# Shaping a nanobody against baculoviral IAP repeat-containing protein 5

The starting design is a nanobody that sits on a largely acidic patch of its target, baculoviral IAP repeat-containing protein 5 from bees (Anthophila). All structures and binding outcomes here are computed predictions, not laboratory measurements.

Target sequence: MDLLPEHDSMFWKIGRLKTFEDWPFQSSDNSCNPEKMAAAGFFAVGGKEEPDLVECFICSKQLDGWDPDDDPWDEHVKHHSECFFISLGKPDETSWTVYELFDLFKKYAIKECTRKLNKAIAKAKEESIRLVHEIPHIYKGLRKNSKYQS

Starting nanobody: EVQLVESGGGVVQPGGSLRLSCAASGFSISDKKMYWYRQAAGIERELIAAISRGGRTEYVDSVKGRFTISRDNSENTMYLQMNSLRAEDTGLYYCARLRLREYGSKPDDEDYLSWGQGTLVTVSS

Here is the predicted structure of the unmutated complex.
């Protein structure tokens, strides 16, 4: 069974490229255009509120504060030269060896599993806090049969 | 290339008002989170207000309700409206933006792009 990530995931350049819809520096004249950002391992995570916030798909480094003349590869090296993706120096995915592919996939898969787990834990903690705060209010609401509101 | 120029400072009596301006060039002010800092004599620069790319504003407690940060994207200019001024508001006021940096860490002075000359606000009776 082949467990490689979906083609539109953040593991692949083409998947990362699709996240730059709200990216401020769209012109091909910009050093930090979406193609070059994706080639350097970045994908956008900030939405409309933080449109220049990016994350690396391997090392999870998050950077913001981009200017049009910033080179994404050079900035990635500067801020985390030990990133496995950066240390390989192979932005062209077709040049990866089988070992390199599986090492990258392993790191990516661990990152994604950890992110999903931490998100679930944070959601459970948030619900626990809200429920404790609501317990006296819920009992008064339950006397009025308000199960959808408590 | 990237430049921030503060203006609008002056001498004002306690209870008075001033509006500071921060004219930006070399980038679009709508693309960056922007900050106002002040520096009183003998004290390190302190953050007083910030405005996000989406327009959310934040203030330190000492200026909440008296100061309003805003921006005009068509003029590429950020403003700080200062009302009910007090003697402790005296200082040199700076606008700033962050350099490209790692997200989530508390910024220090080296993380900000260029501290200009600032604009002096003096509140005296």
């Amino acid at each position: 069974m082949d467990l490689l990530p979906e083609h539109d995931s953040m593991f692949w350049k083409i998947g990362r490229l699709k996240t730059f819809e709200d990216w401020p520096f769209q012109s091909s004249d910009n050093s930090c255009n979406p193609e070059k950002m994706a080639a350097a391992g970045f994908f956008a995570v900030g939405g409309k509120e933080e449109p220049d916030l990016v994350e690396c798909f391997i090392c999870s480094k998050q950077l913001d504060g981009w200017d049009p003349d910033d080179d994404p590869w050079d900035e990635h090296v500067k801020h985390h030269s030990e990133c496995f993706f950066i240390s390989l120096g192979k932005p062209d995915e077709t040049s990866w060896t089988v070992y390199e592919l599986f090492d990258l996939f392993k790191k990516y898969a661990i990152k994604e599993c950890t992110r999903k787990l931490n998100k679930a834990i944070a959601k459970a903690k948030e619900e626990s806090i809200r429920l404790v705060h609501e317990i006296p209010h819920i009992y008064k609401g339950l006397r009025k049969n308000s199960k959808y509101q408590s | 290339e990237v430049q921030l120029v503060e203006s609008g400072g002056g001498v004002v009596q306690p209870g008075g008002s001033l509006r500071l301006s921060c004219a930006a060039s070399g980038f679009s002010i709508s693309d960056k989170k922007m900050y106002w800092y002040r520096q009183a004599a003998g004290i390190e620069r302190e953050l007083i207000a910030a405005i996000s790319r989406g327009g959310r504003t934040e203030y330190v407690d000492s200026v909440k309700g008296r100061f309003t940060i805003s921006r005009d994207n068509s003029e590429n200019t950020m403003y700080l409206q200062m009302n009910s001024l007090r003697a402790e508001d005296t200082g040199l006021y700076y606008c700033a933006r962050l350099r490209l940096r790692e997200y989530g860490s508390k910024p220090d002075d080296e993380d900000y792009l260029s501290w200009g000359q600032g604009t002096l606000v003096t509140v005296s009776s």

Numbering runs sequentially along each chain, without an antibody scheme. In the binder's CDR3 loop, Leu100, Arg101 and Tyr103 form backbone hydrogen bonds with the target's Gly65, Asp64 and Gln62, respectively. The binder's Arg97 pairs with target Asp67, and its Glu102 with target Lys61. From CDR1, Lys32 reaches target Asp52 and Asp67, while CDR2's Arg53 and Arg56 pair with target Asp52 and Glu49.

## 1. Gly54→Tyr/Arg97→Tyr

Is Gly54→Tyr/Arg97→Tyr worth synthesizing for tighter binding?

No, it is predicted to bind worse than the start, and it cannot be placed reliably on the target. Binder Gly54 has no stable contact to lose, whereas replacing Arg97 removes the charge that pairs with target Asp67. That loss or the added bulk at 54 could be responsible.

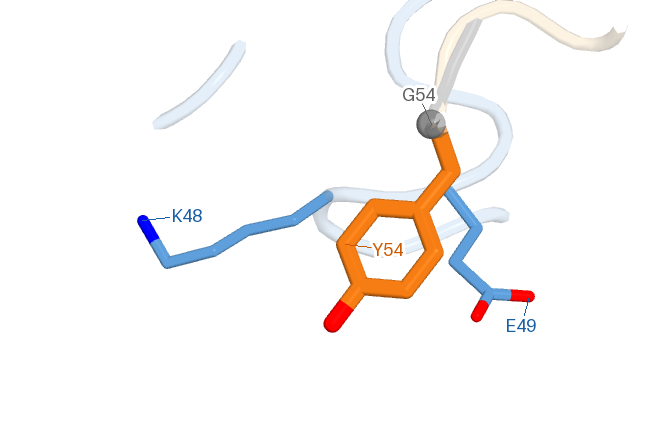
Gly54→Tyr overlaid on the earlier pose, with the old residue gray, the new one orange and target Lys48 and Glu49 blue. Only one of the repeated predictions is pictured each time, with dashes for its possible hydrogen bonds; the text counts only contacts that most of the models share.

## 2. Arg53→Ile/Gly54→Ala

Does Arg53→Ile/Gly54→Ala enhance binding?

Yes, predicted binding improves, making this the running best. Binder residue 53 trades its salt bridge to target Asp52 for packing against Pro51 and Asp52. The new Ala54 grazes target Lys48 and Glu49, and binder Asp31 now meets target Phe25. Fit may matter more than charge along this target loop, though neither mutation is tested alone.

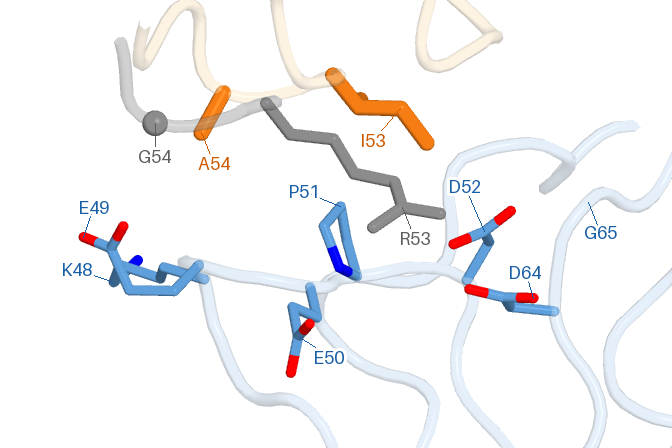
Arg53→Ile/Gly54→Ala beside the target stretch from Lys48 to Asp52.

## 3. Glu58→Ser/Lys106→Pro

Is Glu58→Ser/Lys106→Pro predicted to raise affinity?

It is, and both mutations join the running best. Neither position holds a steady target contact before or after. Elsewhere, binder Lys33 gains salt bridges to target Glu50 and Asp64, and binder Leu98 settles against target Gly65. The benefit seems indirect, perhaps from a stiffer CDR3 or the removal of a carboxylate from CDR2.

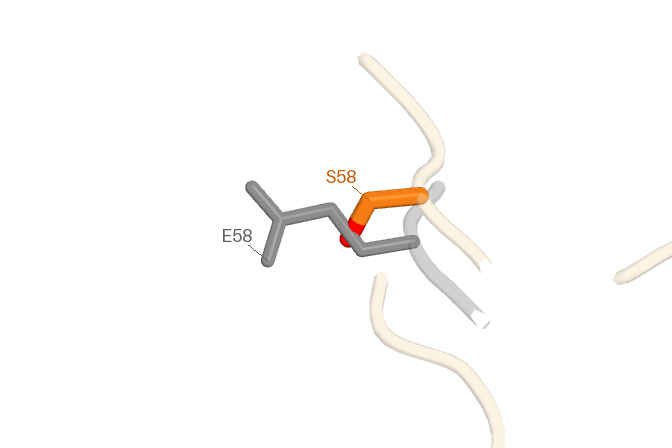
Glu58→Ser, with no target residue near enough to draw.

## 4. Leu100→Arg/Arg101→Met

Would Leu100→Arg/Arg101→Met be worth making for a tighter grip?

No, modelled binding is far worse, with no dependable pose. In the running best, Leu100 lies against target Trp66, Asp70, Glu75 and His79, while binder Arg101 forms a salt bridge with target Asp64. Putting charge into the first site while removing it from the second plausibly unsettles CDR3.

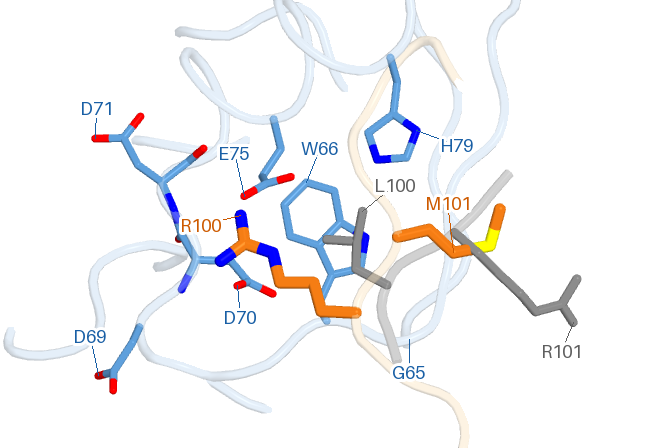
Leu100→Arg/Arg101→Met overlaid on the earlier pose, near target Trp66, Asp70, Glu75 and His79.

## 5. Leu98→Lys/Tyr103→Ile

Does Leu98→Lys/Tyr103→Ile strengthen binding?

No, it sharply reduces predicted binding. Binder Lys98 keeps leucine's contact with target Gly65 and adds a salt bridge to Asp64. Binder Ile103 still touches target Leu53 and Gln62 but loses tyrosine's hydrogen bond and packing with Glu50. The binder's Lys33 salt bridges also disappear, and these losses apparently outweigh the new charge pair.

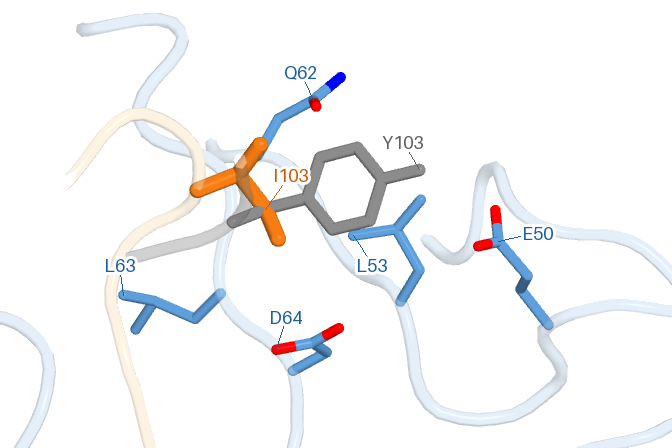
Tyr103→Ile among target Glu50, Leu53 and Gln62.

## 6. Asp31→Leu/Pro107→Leu

Is Asp31→Leu/Pro107→Leu expected to raise affinity?

It is, and the pair is carried forward in the running best. Binder residue 31 rests against target Phe25 before and after, and leucine probably suits that aromatic ring better than a charged aspartate does. Binder residue 107 has no lasting contact in either form, but an indirect contribution remains possible.

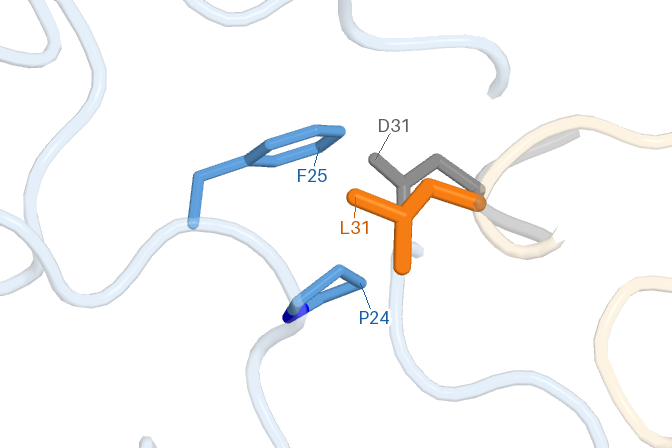
Asp31→Leu next to target Pro24 and Phe25.

## 7. Ile53→Val/Arg101→Lys

If tighter binding is the goal, does Ile53→Val/Arg101→Lys merit synthesis?

No, it is predicted to bind far worse. The binder's shorter Val53 keeps target Pro51 but loses Asp52. Like arginine, binder Lys101 makes both a backbone hydrogen bond and a salt bridge with target Asp64, and binder Leu31 adds a contact with target Pro24. These modest changes do not explain so large a drop.

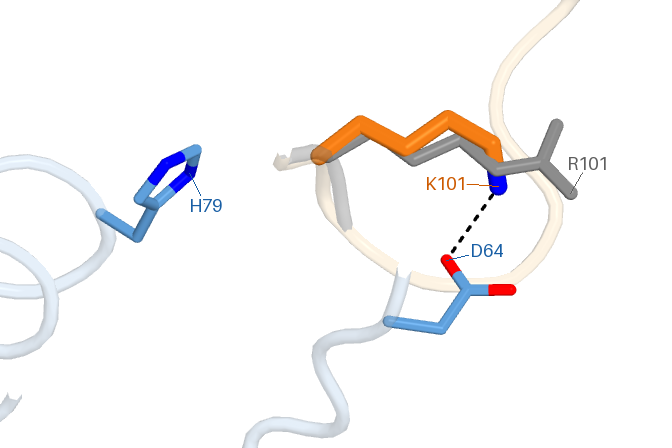
Arg101→Lys with target Asp64 and His79.

## 8. Arg101→Thr/Tyr103→His

Does Arg101→Thr/Tyr103→His improve binding?

No, computed binding weakens. Binder Thr101 keeps the backbone bond to target Asp64 but cannot form the salt bridge. Binder His103 hydrogen-bonds to target Asp64 instead of Glu50, and binder Leu100 loses touch with target His79. The backbone pairing survives, which suggests that the cost lies in the side chains.

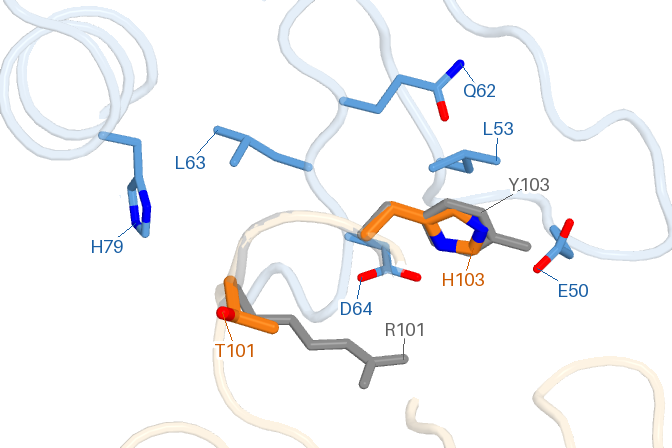
Arg101→Thr/Tyr103→His near target Glu50, Gln62, Asp64 and His79.

## 9. Ser52→Thr/Asp108→Asn

Does Ser52→Thr/Asp108→Asn raise affinity?

It doesn't; predicted binding is about level, so the running best stands. Neither binder position engages the target steadily, before or after. An extra methyl group and one less negative charge seem to matter little at these sites.

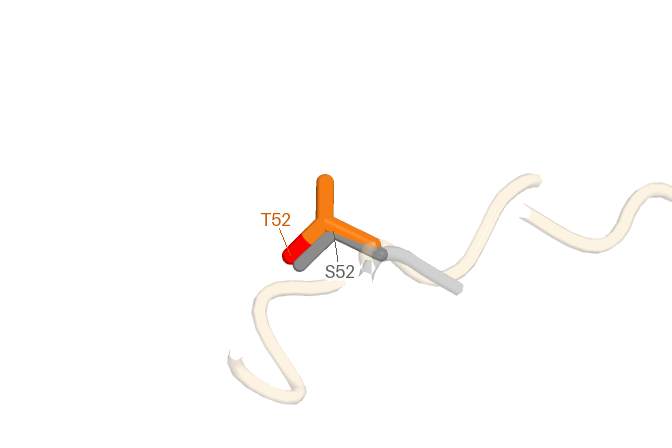
Ser52→Thr, with no target residue close enough to show.

## 10. Leu98→His/Arg101→Tyr

Is Leu98→His/Arg101→Tyr worth making to gain affinity?

No, it is expected to bind less well. Binder His98 retains the contact with target Gly65 and adds a hydrogen bond to Asp64. Binder Tyr101 holds that same aspartate only through the backbone. A hydrogen bond may be poor compensation for arginine's lost salt bridge.

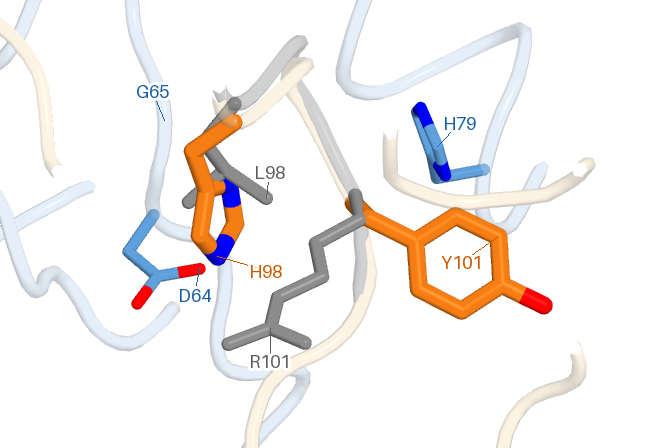
Leu98→His/Arg101→Tyr beside target Asp64, Gly65 and His79.

## 11. Leu31→Phe/Leu100→Pro

Does Leu31→Phe/Leu100→Pro enhance binding?

No, modelled binding falls steeply. Binder Phe31 touches target Pro24 as well as Phe25. Binder Pro100 stays against target Trp66 but, lacking an amide hydrogen, loses the backbone bond to Gly65. The binder's Leu98 also leaves target Gly65, its Arg101 loses the salt bridge, and its Arg99 approaches the similarly charged target Lys78. Proline may be distorting the loop.

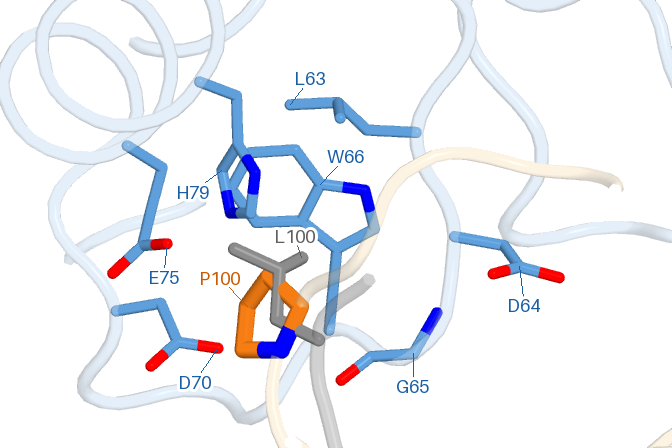
Leu100→Pro amid target Gly65, Trp66, Glu75 and His79.

## 12. Leu31→Asn/Leu100→Pro

Does Leu31→Asn/Leu100→Pro increase affinity?

It doesn't; predicted affinity is again far lower. Binder Asn31 keeps leucine's contact with target Phe25, while CDR3 suffers the same losses at target Gly65 and Asp64. With an aromatic and a polar residue at binder position 31 faring alike, the shared proline is the likelier cause.

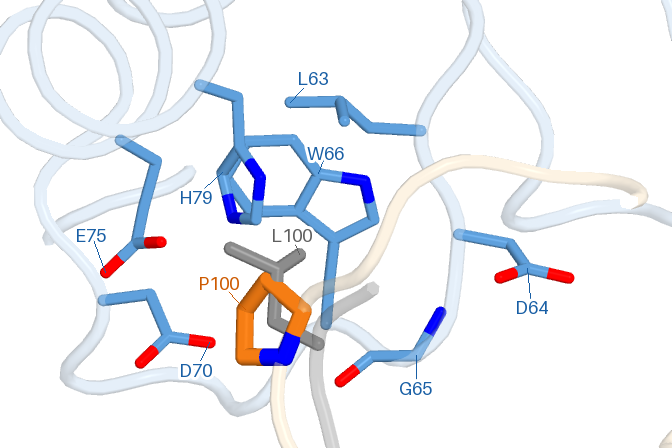
Leu100→Pro with target Asp64, Gly65, Trp66 and His79.

## 13. Lys32→Thr/Leu100→Arg

Would Lys32→Thr/Leu100→Arg repay synthesis with tighter binding?

No, it is predicted to bind much worse. Binder Thr32 loses lysine's salt bridge to target Asp67 and its hydrogen bonds to the Gly65 and Trp66 backbone. Binder Arg100 keeps leucine's contacts and gains a salt bridge to target Glu75 and a hydrogen bond to His79, but sits near the target's positive Lys78. The lost anchor, that repulsion or both could outweigh the gains.

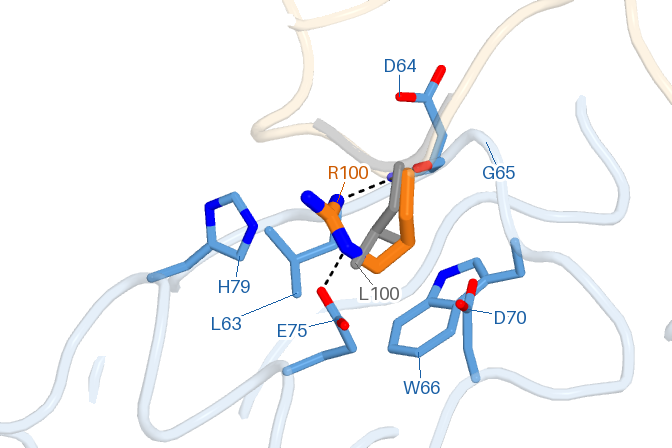
Leu100→Arg among target Trp66, Asp70, Glu75 and His79.

## 14. Arg97→Gly/Arg101→Tyr

Does Arg97→Gly/Arg101→Tyr strengthen binding?

No, computed binding is far weaker, and no trustworthy pose emerges. The mutations remove the arginines that pair with target Asp67 and Asp64. Arg101→Tyr also appears in the milder loss of variant 10, hinting that binder Arg97 matters too, although those variants also differ at position 98.

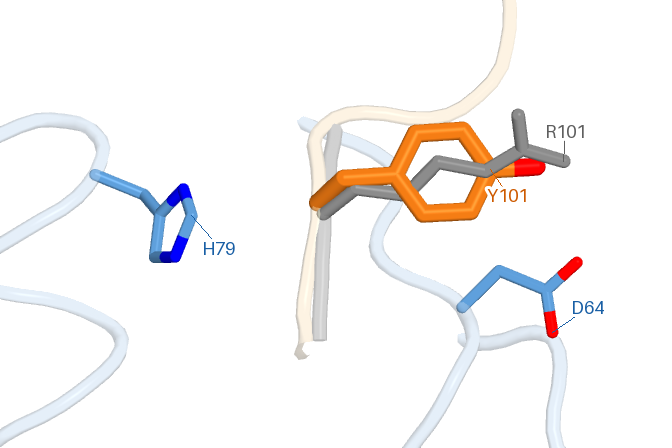
Arg101→Tyr overlaid on the earlier pose, near target Asp64 and His79.

## 15. Ile53→Lys/Arg101→Phe

Does Ile53→Lys/Arg101→Phe raise affinity?

It doesn't; it greatly lowers predicted affinity. Binder Lys53 exchanges isoleucine's packing for salt bridges to target Glu50, Asp52 and Asp64, while binder Phe101 lies against target Asp64 without arginine's charge pairing. Hydrogen bonds from binder Leu100 to target Gly65 and from binder Tyr103 to target Glu50 vanish. The new salt bridges apparently cannot offset a loosened CDR3.

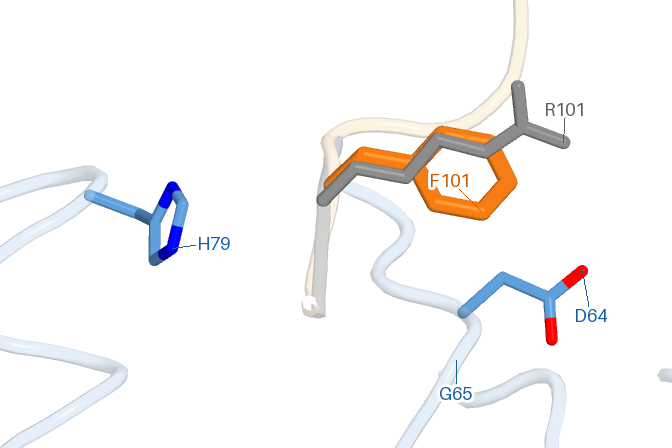
Arg101→Phe beside target Asp64, Gly65 and His79.

## The overall best design

Variant 6 is the overall best, with a confidently modelled interface and far better predicted binding than the start. It carries Asp31→Leu/Arg53→Ile/Gly54→Ala/Glu58→Ser/Lys106→Pro/Pro107→Leu.

Final sequence: EVQLVESGGGVVQPGGSLRLSCAASGFSISLKKMYWYRQAAGIERELIAAISIAGRTSYVDSVKGRFTISRDNSENTMYLQMNSLRAEDTGLYYCARLRLREYGSPLDDEDYLSWGQGTLVTVSS

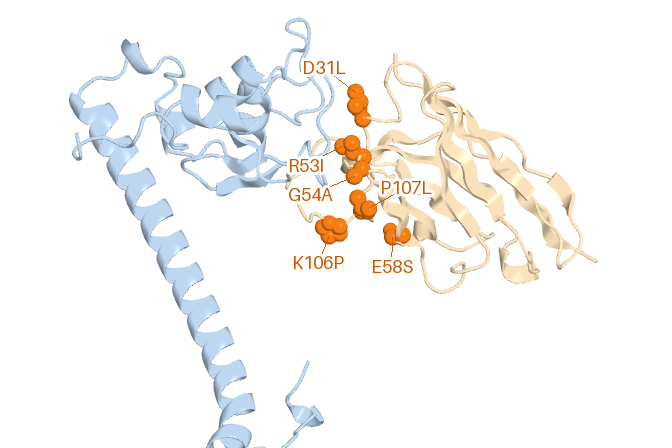
The final complex, with the target pale blue, the binder pale orange and side chains that differ from the start as orange spheres.

## What this target wants from a binder

The predictions favor a CDR3 whose backbone pairs with target Gln62, Asp64 and Gly65. On that loop they favor leucine at 100 against target Trp66, arginine at 101 for target Asp64, and tyrosine at 103 reaching target Glu50. Positive Lys32 and Arg97 on the binder hold target Asp67. The binder's Arg56 and Glu102 also form salt bridges, but their importance is untested.

Around this core, the favored side chains are nonpolar: leucine at 31 on target Phe25, isoleucine at 53 on target Pro51 and Asp52, and alanine at 54 beside target Glu49.

Because mutations come in pairs, each single-position preference is an inference. Still, the predictions argue against proline or arginine at binder position 100, against replacing its Lys32, Arg97, Arg101 or Tyr103, and against adding salt bridges at the expense of CDR3's existing hydrogen bonds and packing.